Client: The target is 2-dehydro-3-deoxyglucarate aldolase, a bacterial enzyme, and the binder is a nanobody. It covers a patch where helices meet loops, with greasy side chains, charged ones and exposed backbone side by side. These are the starting sequences, numbered sequentially along each chain.
Target: MLQTNKLRARLEAGQRVYGLLNSIPAPLLVEMIGYAGYDFVILDLEHAGVNPQTLENMIRAAEGCGLTPLVRVPGVELKTILRVLDAGAQGIVVPCVQDGEQARQAVLASRYHPLGERGISGGRTTGFGTLGLQDYMALANREIMVVAMIEDRAGVENIDAIAAVPGLDMILEGAVDLSQSLGVPGQVQHPEVQSAIRRVAAACAAHALPFCAIPRADGQHEAWCEAGVRAFLLGDDRGLSFRAIKAHLGIYRPPEGVN
Starting nanobody: QVQLVESGGGLVQAGGSLRLSCAASGFTDGIRRGWWYRQAPGKEREWVAAINGRFGQSWYADSVKGRFTISRDNAKNTVYLQMNSLKPEDTAVYYCNVEARAAGAGGKEYWGQGTQVTVSA

Modelled complex:
Amino acid sequence: MLQTNKLRARLEAGQRVYGLLNSIPAPLLVEMIGYAGYDFVILDLEHAGVNPQTLENMIRAAEGCGLTPLVRVPGVELKTILRVLDAGAQGIVVPCVQDGEQARQAVLASRYHPLGERGISGGRTTGFGTLGLQDYMALANREIMVVAMIEDRAGVENIDAIAAVPGLDMILEGAVDLSQSLGVPGQVQHPEVQSAIRRVAAACAAHALPFCAIPRADGQHEAWCEAGVRAFLLGDDRGLSFRAIKAHLGIYRPPEGVN
Amino acid sequence: QVQLVESGGGLVQAGGSLRLSCAASGFTDGIRRGWWYRQAPGKEREWVAAINGRFGQSWYADSVKGRFTISRDNAKNTVYLQMNSLKPEDTAVYYCNVEARAAGAGGKEYWGQGTQVTVSA
């Protein structure tokens, strides 16, 4: 049965929320992220090949520990969005949104009539009939989040049209791909990249739309908090896990050339 | 029918306060997003403050930050703008704009007709 979106509820209560991108398709790891105290996880279908059964089991793992499961879809493809939402995802994250039409399509694909065009089906989201279909559709239209990533020049230039789209819930920055779009690949701290991200955040404020930041340098989290940002994505499980495992070995293994 | 009724404008001396109200009726899900804009004579309309009803967050233009407060009352479907420490530069027609859903319709934006605020030196 579709659960209450705790991410939405925490934001509504004025709380800060913290999430992690999941790049390792393992339900066990999603459960660990939940017990670590994260508020949400973004299950990535854009850069990771994840079979549908594994995705569904990762969503179950998140549900079991009170972690809000969002899914990053490859694009605004109607049937892909339908399948992830029918699997029980409590929101979608659409990468590389470039204009208001793409944002509008994401909303339409995610909502039931009259708010959208999502195809109707029962299943685990309705508790196999435990929740009535009309009650489920109303719940889904209320609780499911639609998040757009801004990660290229076109998205930055069109941010006002994107943020104005009714039913859009949040903007997520994508500084790595944005740096490439601006001609400085990988230089996420480049002044032009940082200026573009601040412009996106300012437009979100003007459009009454929450902005999700990704702090990557000392002091950035605090600066965003002072600017009123309450949603944060703290990197990805693959990178964090690898660095932690490597650092742990480094405690014991001598540096090369030391006896 | 969807209706917006603005009130609370008027004449005030510099340093004074006013509270604007924007009462909305005919909506089923309350106000999703709310805004106040203003337009001074001979100038373009500018954003003043915003509130997200779904996520309980508010934002302000730099020119009013710390002096103005946007709020809403879901029970009354009303958006407020509390304006303190008013300056002559705040003289403008103030417009309410809301995103809300009427019965049987998708979300859309609705505008008020505006209310005059005049701040004398």
């Amino acid at each position: 049965m579709l659960q209450t979106n705790k991410l939405r509820a925490r934001l509504e209560a004025g709380q800060r929320v913290y999430g992690l991108l999941n790049s390792i398709p393992a339900p066990l790891l999603v459960e660990m992220i939940g017990y670590a105290g994260y508020d949400f996880v973004i299950l990535d279908l854009e850069h990771a090949g994840v079979n549908p059964q594994t995705l569904e089991n990762m969503i179950r793992a998140a549900e079991g520990c009170g972690l809000t499961p969002l899914v990053r879809v490859p694009g605004v493809e109607l049937k892909t969005i339908l399948r992830v939402l029918d699997a029980g995802a409590q929101g979608i994250v659409v990468p590389c949104v470039q204009d208001g039409e793409q944002a509008r399509q994401a909303v339409l694909a995610s909502r039931y009539h009259p708010l959208g065009e999502r195809g109707i089906s029962g299943g685990r989201t309705t508790g196999f009939g435990t929740l009535g279909l009309q009650d489920y559709m109303a719940l889904a239209n209320r609780e499911i989040m639609v998040v757009a990533m801004i990660e290229d020049r076109a998205g930055v230039e069109n941010i006002d049209a994107i943020a104005a789209v009714p039913g859009l819930d949040m903007i997520l920055e994508g500084a790595v791909d944005l740096s490439q779009s601006l001609g400085v690949p990988g230089q996420v701290q480049h002044p032009e990249v940082q200026s573009a991200i601040r412009r996106v955040a300012a437009a979100c404020a003007a459009h009454a739309l929450p902005f999700c930041a990704i702090p990557r340098a000392d002091g950035q989290h605090e600066a965003w908090c002072e600017a009123g940002v309450r949603a944060f994505l703290l990197g990805d499980d693959r990178g964090l896990s690898f660095r932690a495992i490597k650092a742990h070995l480094g405690i014991y293994r001598p540096p090369e050339g030391v006896n | 029918q969807v209706q917006l009724v603005e009130s609370g404008g008027g004449l005030v001396q510099a340093g004074g306060s006013l509270r604007l109200s924007c009462a909305a009726s005919g909506f089923t899900d309350g106000i999703r997003r709310g805004w106040w804009y203003r337009q001074a004579p001979g100038k373009e309309r500018e954003w003043v403050a915003a509130i997200n009803g779904r996520f309980g967050q508010s934002w302000y233009a730099d020119s009013v930050k710390g002096r103005f407060t946007i709020s809403r009352d879901n029970a009354k479907n009303t958006v407020y703008l509390q304006m303190n420490s008013l300056k002559p530069e705040d003289t403008a027609v103030y417009y309410c704009n809301v995103e809300a859903r009427a019965a049987g319709a998708g979300g859309k934006e609705y505008w008020g007709q505006g209310t005059q605020v005049t701040v004398s030196a």
What holds the two together, and how far can the answers be trusted?

Consultant: Every structure and every verdict on binding here comes from computation, not from an experiment. In the starting model, binder Arg33 in CDR1 hydrogen-bonds to the backbone of target Ala163, Val165 and His207. In CDR2, binder Phe55 sits against target Arg8, Leu11, Met145 and Pro210, while binder Trp59 covers Ala205, Ala208, Leu209 and Pro210. CDR3 adds lighter contacts at target Leu115 and Pro166. The starting nanobody is the first reference.

Client: Take Arg33 first. Characterise the effect of Arg33Asp on binding to the target.

Consultant: Arg33 makes those three backbone hydrogen bonds and also packs against target Ala208. Predicted binding suffers badly, and the reference stays. The variant has no reliable modelled pose, so its new contacts can't be read. A likely reason is that Asp, short and acidic, cannot replace the long, hydrogen-bonding Arg.

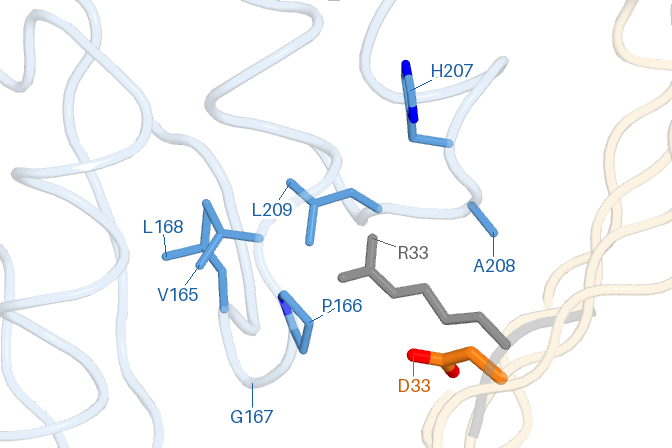
Arg33Asp on the binder, old side chain gray and new one orange, near target residues Val165, His207 and Ala208 in blue. Each close-up shows one of several predicted models, with close polar atoms joined by dashes; the discussion ignores those that don't recur across predictions.

Client: In CDR2, does Gly56Asn sacrifice binding strength?

Consultant: Gly56 has no side chain to offer and only grazes target Glu12 and Arg230. No, predicted strength improves, and by a large margin, so Asn56 joins the reference. The new side chain hydrogen-bonds to the backbone of Glu12 and packs against that residue. Probably a small polar group suits this spot, where Gly leaves a gap.

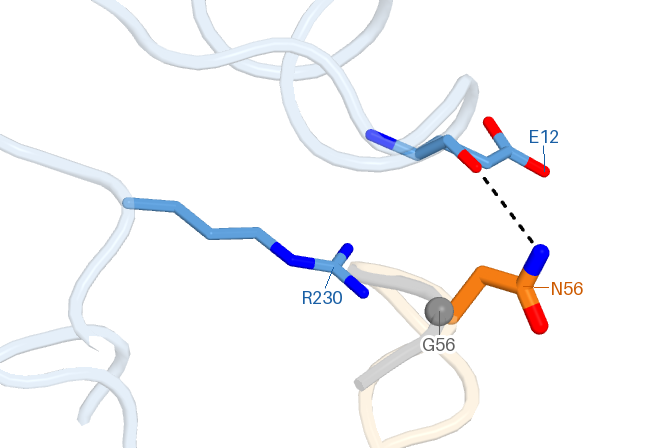
Gly56Asn on the binder, beside target residues Glu12 and Arg230.

Client: Does the pair Trp35Gln and Arg101Tyr disrupt the binder's association with the target?

Consultant: Trp35, in CDR1, hydrogen-bonds to the backbone of target Ala206 and packs on His207 and Ala208. Arg101, in CDR3, leans on Leu115. Association is predicted to be essentially unaffected, and the reference is unchanged. Gln35 bonds to the backbone of His207 instead, Tyr101 keeps the Leu115 contact, and binder Trp47 picks up a hydrogen bond to the backbone of Ala206. These replacements plausibly offset what Trp35 gives up.

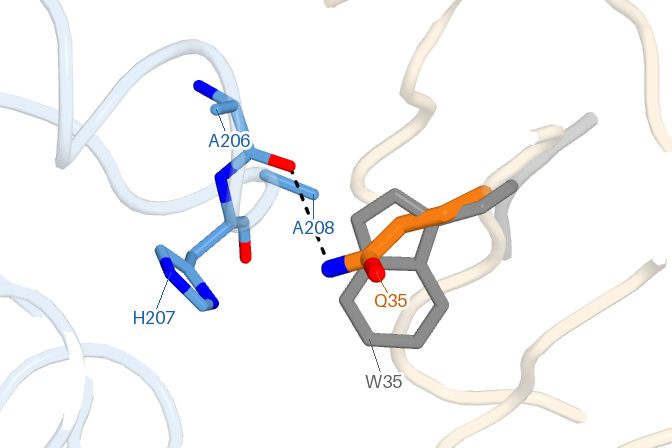
Trp35Gln on the binder, beside target residues Ala206, His207 and Ala208.

Client: Characterise the effect of Arg33His with Arg101Lys.

Consultant: Arg33 holds its three backbone hydrogen bonds, and Arg101 rests on Leu115. Predicted binding suffers heavily, and the reference stands. Again there is no dependable pose, so neither new side chain can be placed. Losing Arg33 is the likelier cause, given Arg33Asp, but the pair doesn't separate the two mutations.

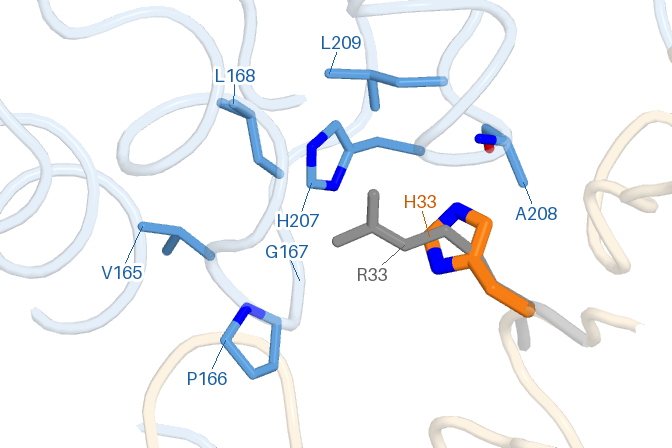
Arg33His laid onto the earlier design's pose, near target residues Val165, His207 and Ala208.

Client: Lys at least keeps the positive charge. Does Arg33Lys, made with Phe55Ile, sacrifice binding strength?

Consultant: Besides Arg33's bonds, this variant alters Phe55, which packs on target Arg8, Leu11, Met145, Asp169 and Pro210. Yes, much of the predicted strength is sacrificed, and the reference holds. Lys33 keeps only the Ala208 contact, and Ile55 keeps only Leu11 and Pro210, though its backbone gains a hydrogen bond to Arg230. Positive charge alone seems not to replace Arg33, and Ile is smaller than Phe, but the two losses can't be weighed separately.

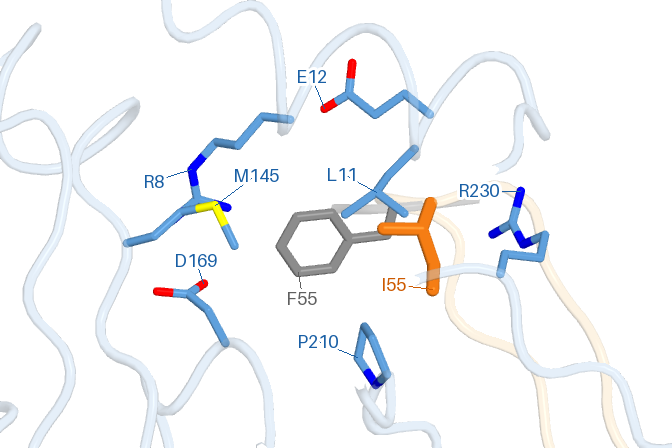
Phe55Ile on the binder, beside target residues Arg8, Leu11, Met145, Asp169 and Pro210.

Client: Does Trp35Tyr with Asn52Met disrupt the association?

Consultant: Trp35 works as before, and Asn52 in CDR2 hydrogen-bonds to the backbone of target Ala208 while packing on it. Yes, association is predicted to be severely disrupted, so neither mutation is kept. The model gives no trustworthy pose. Met cannot make Asn's side-chain hydrogen bond, which may contribute, but the share owed to Tyr35 is unknown.

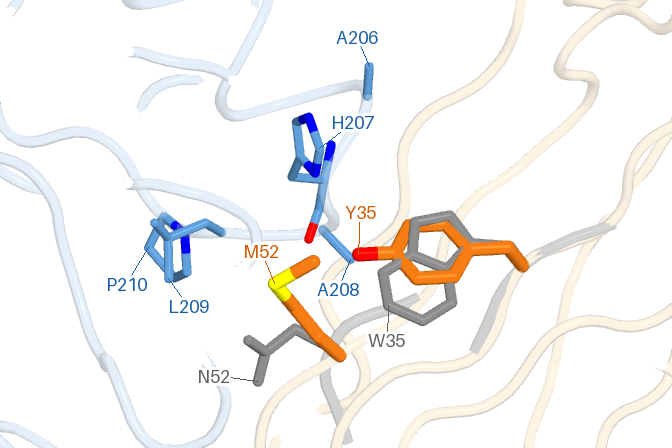
Trp35Tyr and Asn52Met laid onto the earlier design's pose, near target residues Ala206, His207 and Ala208.

Client: Arg54 lies close to other arginines. Characterise the effect of Arg54Tyr on binding.

Consultant: Arg54, in CDR2, does sit near target Arg8 and Arg111, but it also forms a salt bridge with Asp169 and hydrogen-bonds to the backbone of Arg142, Glu143 and Ile144. Predicted binding suffers plainly, and Arg54 stays. Tyr54 merely brushes Arg8 and Glu12. Being uncharged, it cannot rebuild the salt bridge, and here it finds little in exchange.

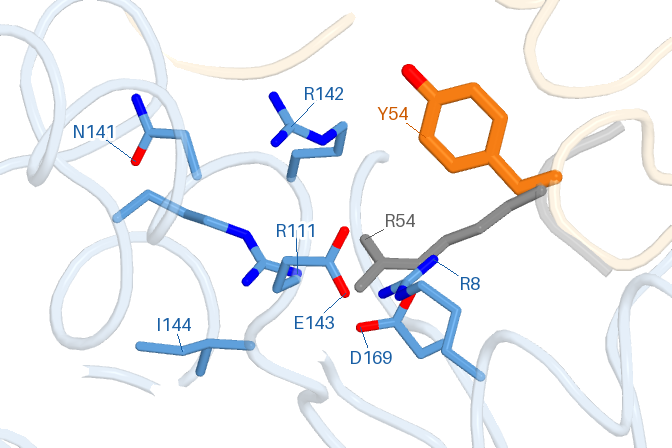
Arg54Tyr on the binder, near target residues Arg8, Arg142, Glu143 and Asp169.

Client: In CDR3, does Gly106Phe sacrifice binding strength?

Consultant: Gly106 only skims target Pro166. No, predicted strength is preserved at about the same level, and the reference is unchanged. Phe106 also just skims Pro166, so the added aromatic ring seems to find no real surface to cover.

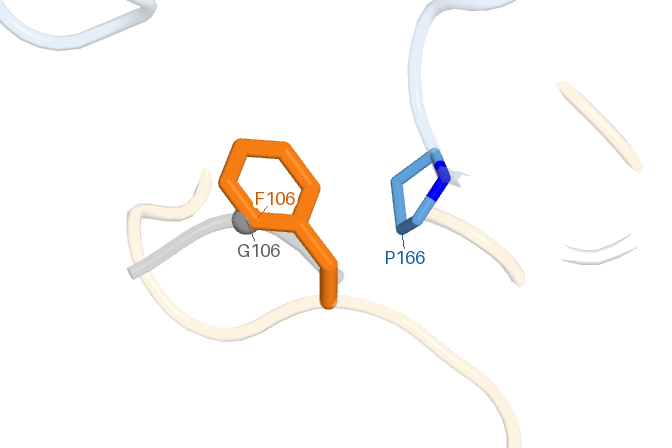
Gly106Phe on the binder, beside target residue Pro166.

Client: Does Trp59Leu disrupt the association?

Consultant: Trp59, in CDR2, spreads over target Ala205, Ala208, Leu209 and Pro210. Yes, association is predicted to be strongly disrupted, and Trp59 remains. No pose is firm enough to show what Leu59 touches. Leu is greasy too, but smaller and not aromatic, so it probably covers less of this patch.

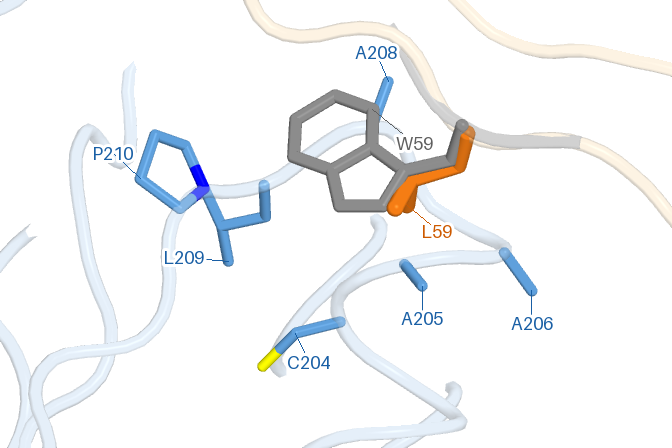
Trp59Leu laid onto the earlier design's pose, near target residues Ala205, Ala208, Leu209 and Pro210.

Client: Characterise the effect of Glu99Val.

Consultant: Glu99, in CDR3, packs on target Pro166 and, in the current reference, hydrogen-bonds to the backbone of Gly167. Predicted binding suffers greatly, so Glu99 stays. Val99 keeps the Pro166 contact but not the hydrogen bond, which its nonpolar side chain cannot make. New hydrogen bonds from binder Arg33 to Leu168 and from binder Gly104 to Pro114 evidently don't compensate.

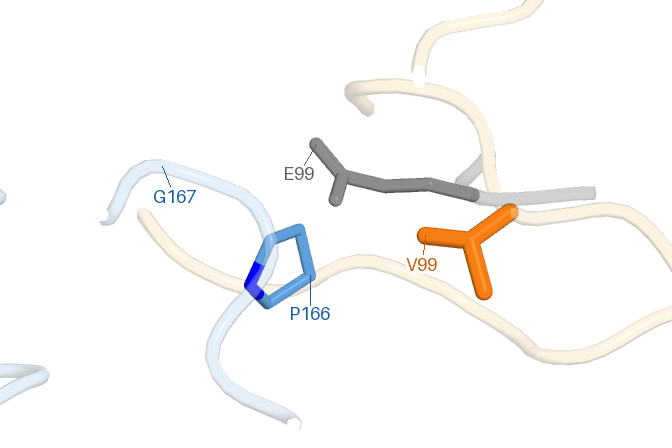
Glu99Val on the binder, beside target residues Pro166 and Gly167.

Client: Does Ile51Val sacrifice binding strength?

Consultant: Ile51, in CDR2, has only marginal contact with target Ala208. No, predicted strength is preserved, near enough, and the reference is kept as it is. Val51 has the same marginal contact, as expected from such a similar, slightly smaller side chain.

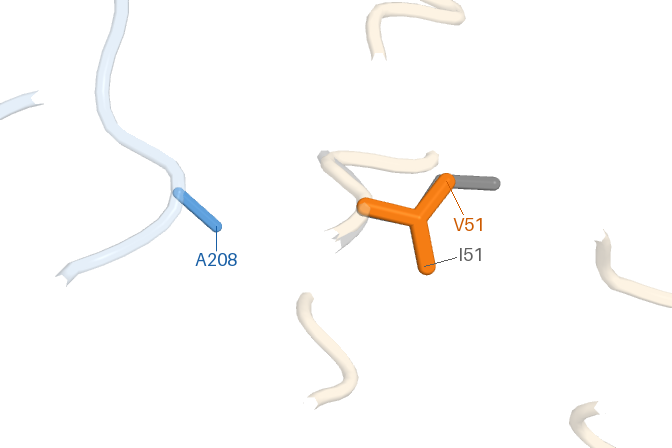
Ile51Val on the binder, beside target residue Ala208.

Client: Does Ile51Gly with Gln57Tyr disrupt the association?

Consultant: Ile51 contributes little directly, whereas Gln57, in CDR2, hydrogen-bonds to the backbone of target Gly228 and packs on Arg230. Yes, association is predicted to be badly disrupted, and both mutations are dropped. Tyr57 touches Pro210 and Arg230 and bonds to Arg230's backbone, so its own contacts don't explain the loss. Elsewhere, binder Arg54 no longer packs on target Arg8. Which mutation does the damage is unresolved.

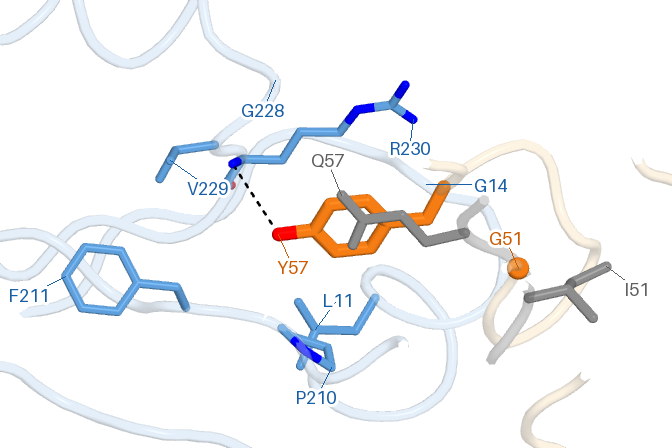
Ile51Gly and Gln57Tyr on the binder, near target residues Pro210, Gly228 and Arg230.

Client: Characterise the effect of Ile51Val with Asn56Leu.

Consultant: Asn56 is the residue that bonds to the backbone of target Glu12 and packs there. Predicted binding suffers severely, and Asn56 is retained. Since Ile51Val alone changes almost nothing in this same reference, the loss traces to Asn56Leu. Leu56 still packs on Glu12 but, being nonpolar, cannot supply the hydrogen bond.

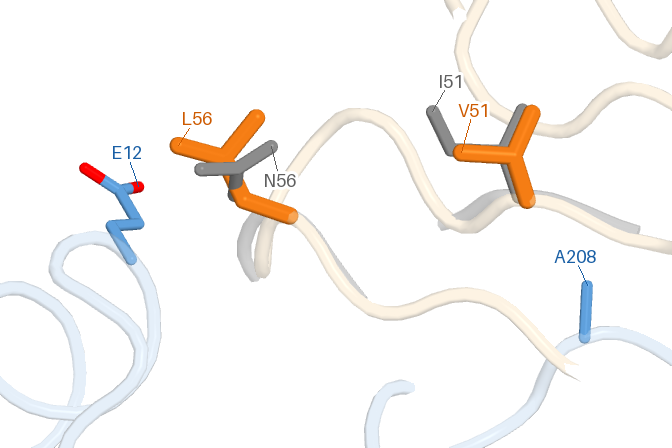
Asn56Leu and Ile51Val on the binder, near target residues Glu12 and Ala208.

Client: Does Arg54Tyr, now joined by Gln57Met, sacrifice binding strength?

Consultant: The variant gives up Arg54's salt bridge and Gln57's bond to the Gly228 backbone. No, predicted strength plainly improves, and both mutations enter the reference. Tyr54 now packs on target Arg8, Glu143 and Met145, and Met57 on Leu11, Pro210 and Arg230. Arg54Tyr alone weakens predicted binding, so its value appears to depend on Met57 beside it. Met57 is untested alone.

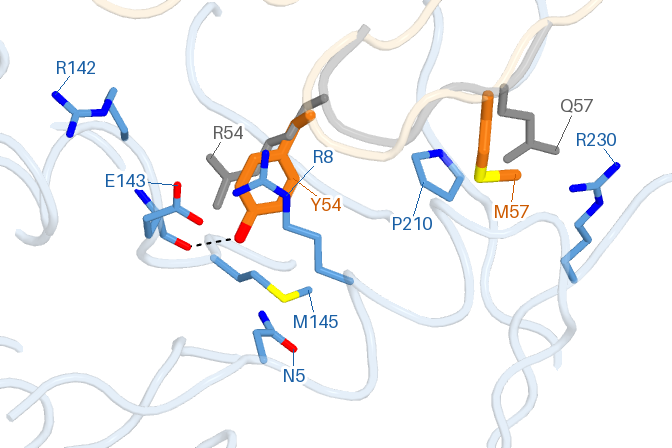
Arg54Tyr and Gln57Met on the binder, near target residues Arg8, Glu143, Met145, Pro210 and Arg230.

Client: Does Arg33Thr with Phe55Arg disrupt the association?

Consultant: Arg33 still has its three backbone hydrogen bonds, and Phe55 still fills the greasy area around Leu11, Met145 and Pro210. Yes, association is predicted to be profoundly disrupted, and the reference stays. There is no credible pose to inspect. Thr is too short to stand in for Arg, and a charged Arg55 suits a greasy area poorly, but the blame can't be divided.

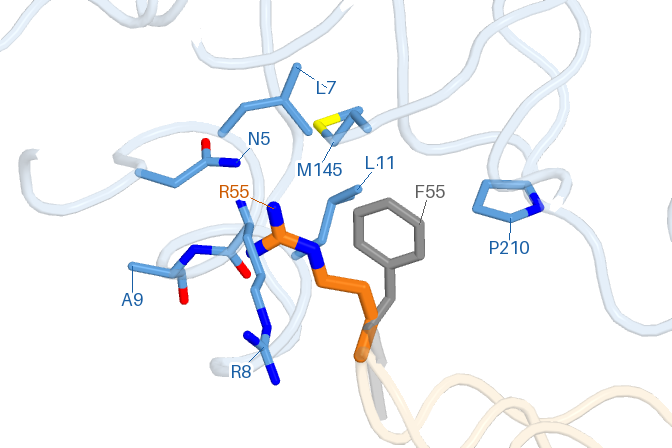
Phe55Arg laid onto the earlier design's pose, near target residues Arg8, Leu11, Met145 and Pro210.

Client: Characterise the effect of Gly107Tyr with Glu109Lys.

Consultant: In CDR3, Gly107 grazes target Pro166, and Glu109 has no steady contact. Predicted binding improves clearly, so both mutations are adopted. Tyr107 packs on Leu115, which an aromatic ring plausibly suits, while Lys109 barely reaches Ala164 and His207. Tyr107 makes the firmer contact, but the pair leaves the credit shared.

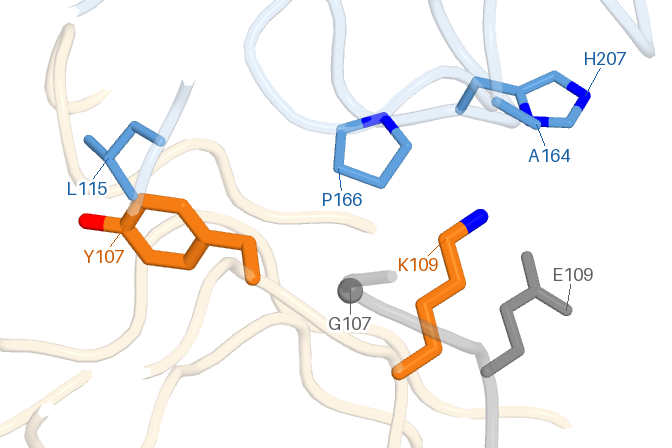
Gly107Tyr and Glu109Lys on the binder, near target residues Leu115, Ala164, Pro166 and His207.

Client: So which design stands at the end?

Consultant: The last reference is the best overall, predicted to be far better than the start. It carries Arg54Tyr, Gly56Asn, Gln57Met, Gly107Tyr and Glu109Lys.
Final nanobody: QVQLVESGGGLVQAGGSLRLSCAASGFTDGIRRGWWYRQAPGKEREWVAAINGYFNMSWYADSVKGRFTISRDNAKNTVYLQMNSLKPEDTAVYYCNVEARAAGAGYKKYWGQGTQVTVSA

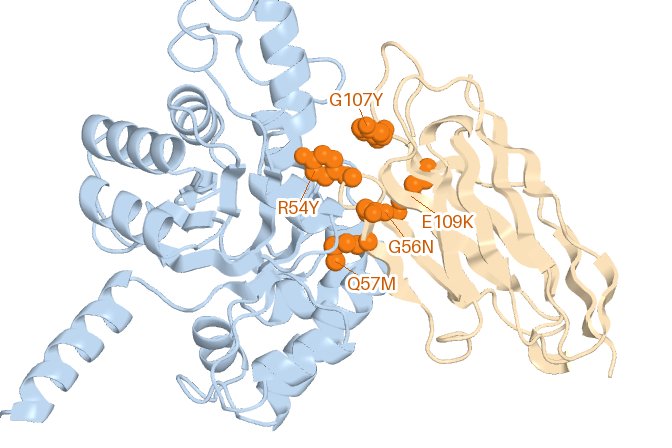
The whole final complex, target pale blue and binder pale orange, with the changed side chains as orange spheres.

Client: What does this target want from a binder?

Consultant: The predictions favor Arg at 33, reaching the backbone of target Ala163, Val165 and His207. Asp fails there alone, and His, Lys and Thr fail in company. They favor a broad aromatic at 59, where Leu fails, and a polar side chain at 56 to meet the backbone of Glu12, where Leu fails and Gly is weaker. Glu is preferred to Val at 99.

Phe55 fits the greasy area around Leu11, Met145 and Pro210. Ile and Arg do poorly there, though only alongside changes at Arg33. Tyr54 and Met57 are best treated as a unit, since Tyr54 alone is a step back. Tyr107 looks useful against Leu115, with Lys109's share unknown.

Some places are forgiving: Val does as well as Ile at 51, Phe gains nothing at 106, and Gln35 is tolerated together with Tyr101. Asn52 is worth keeping, though Met was tried there only with Tyr35. Above all, the predictions advise against trading a side chain that hydrogen-bonds to the target's backbone for a greasy one, unless new contacts repay the loss.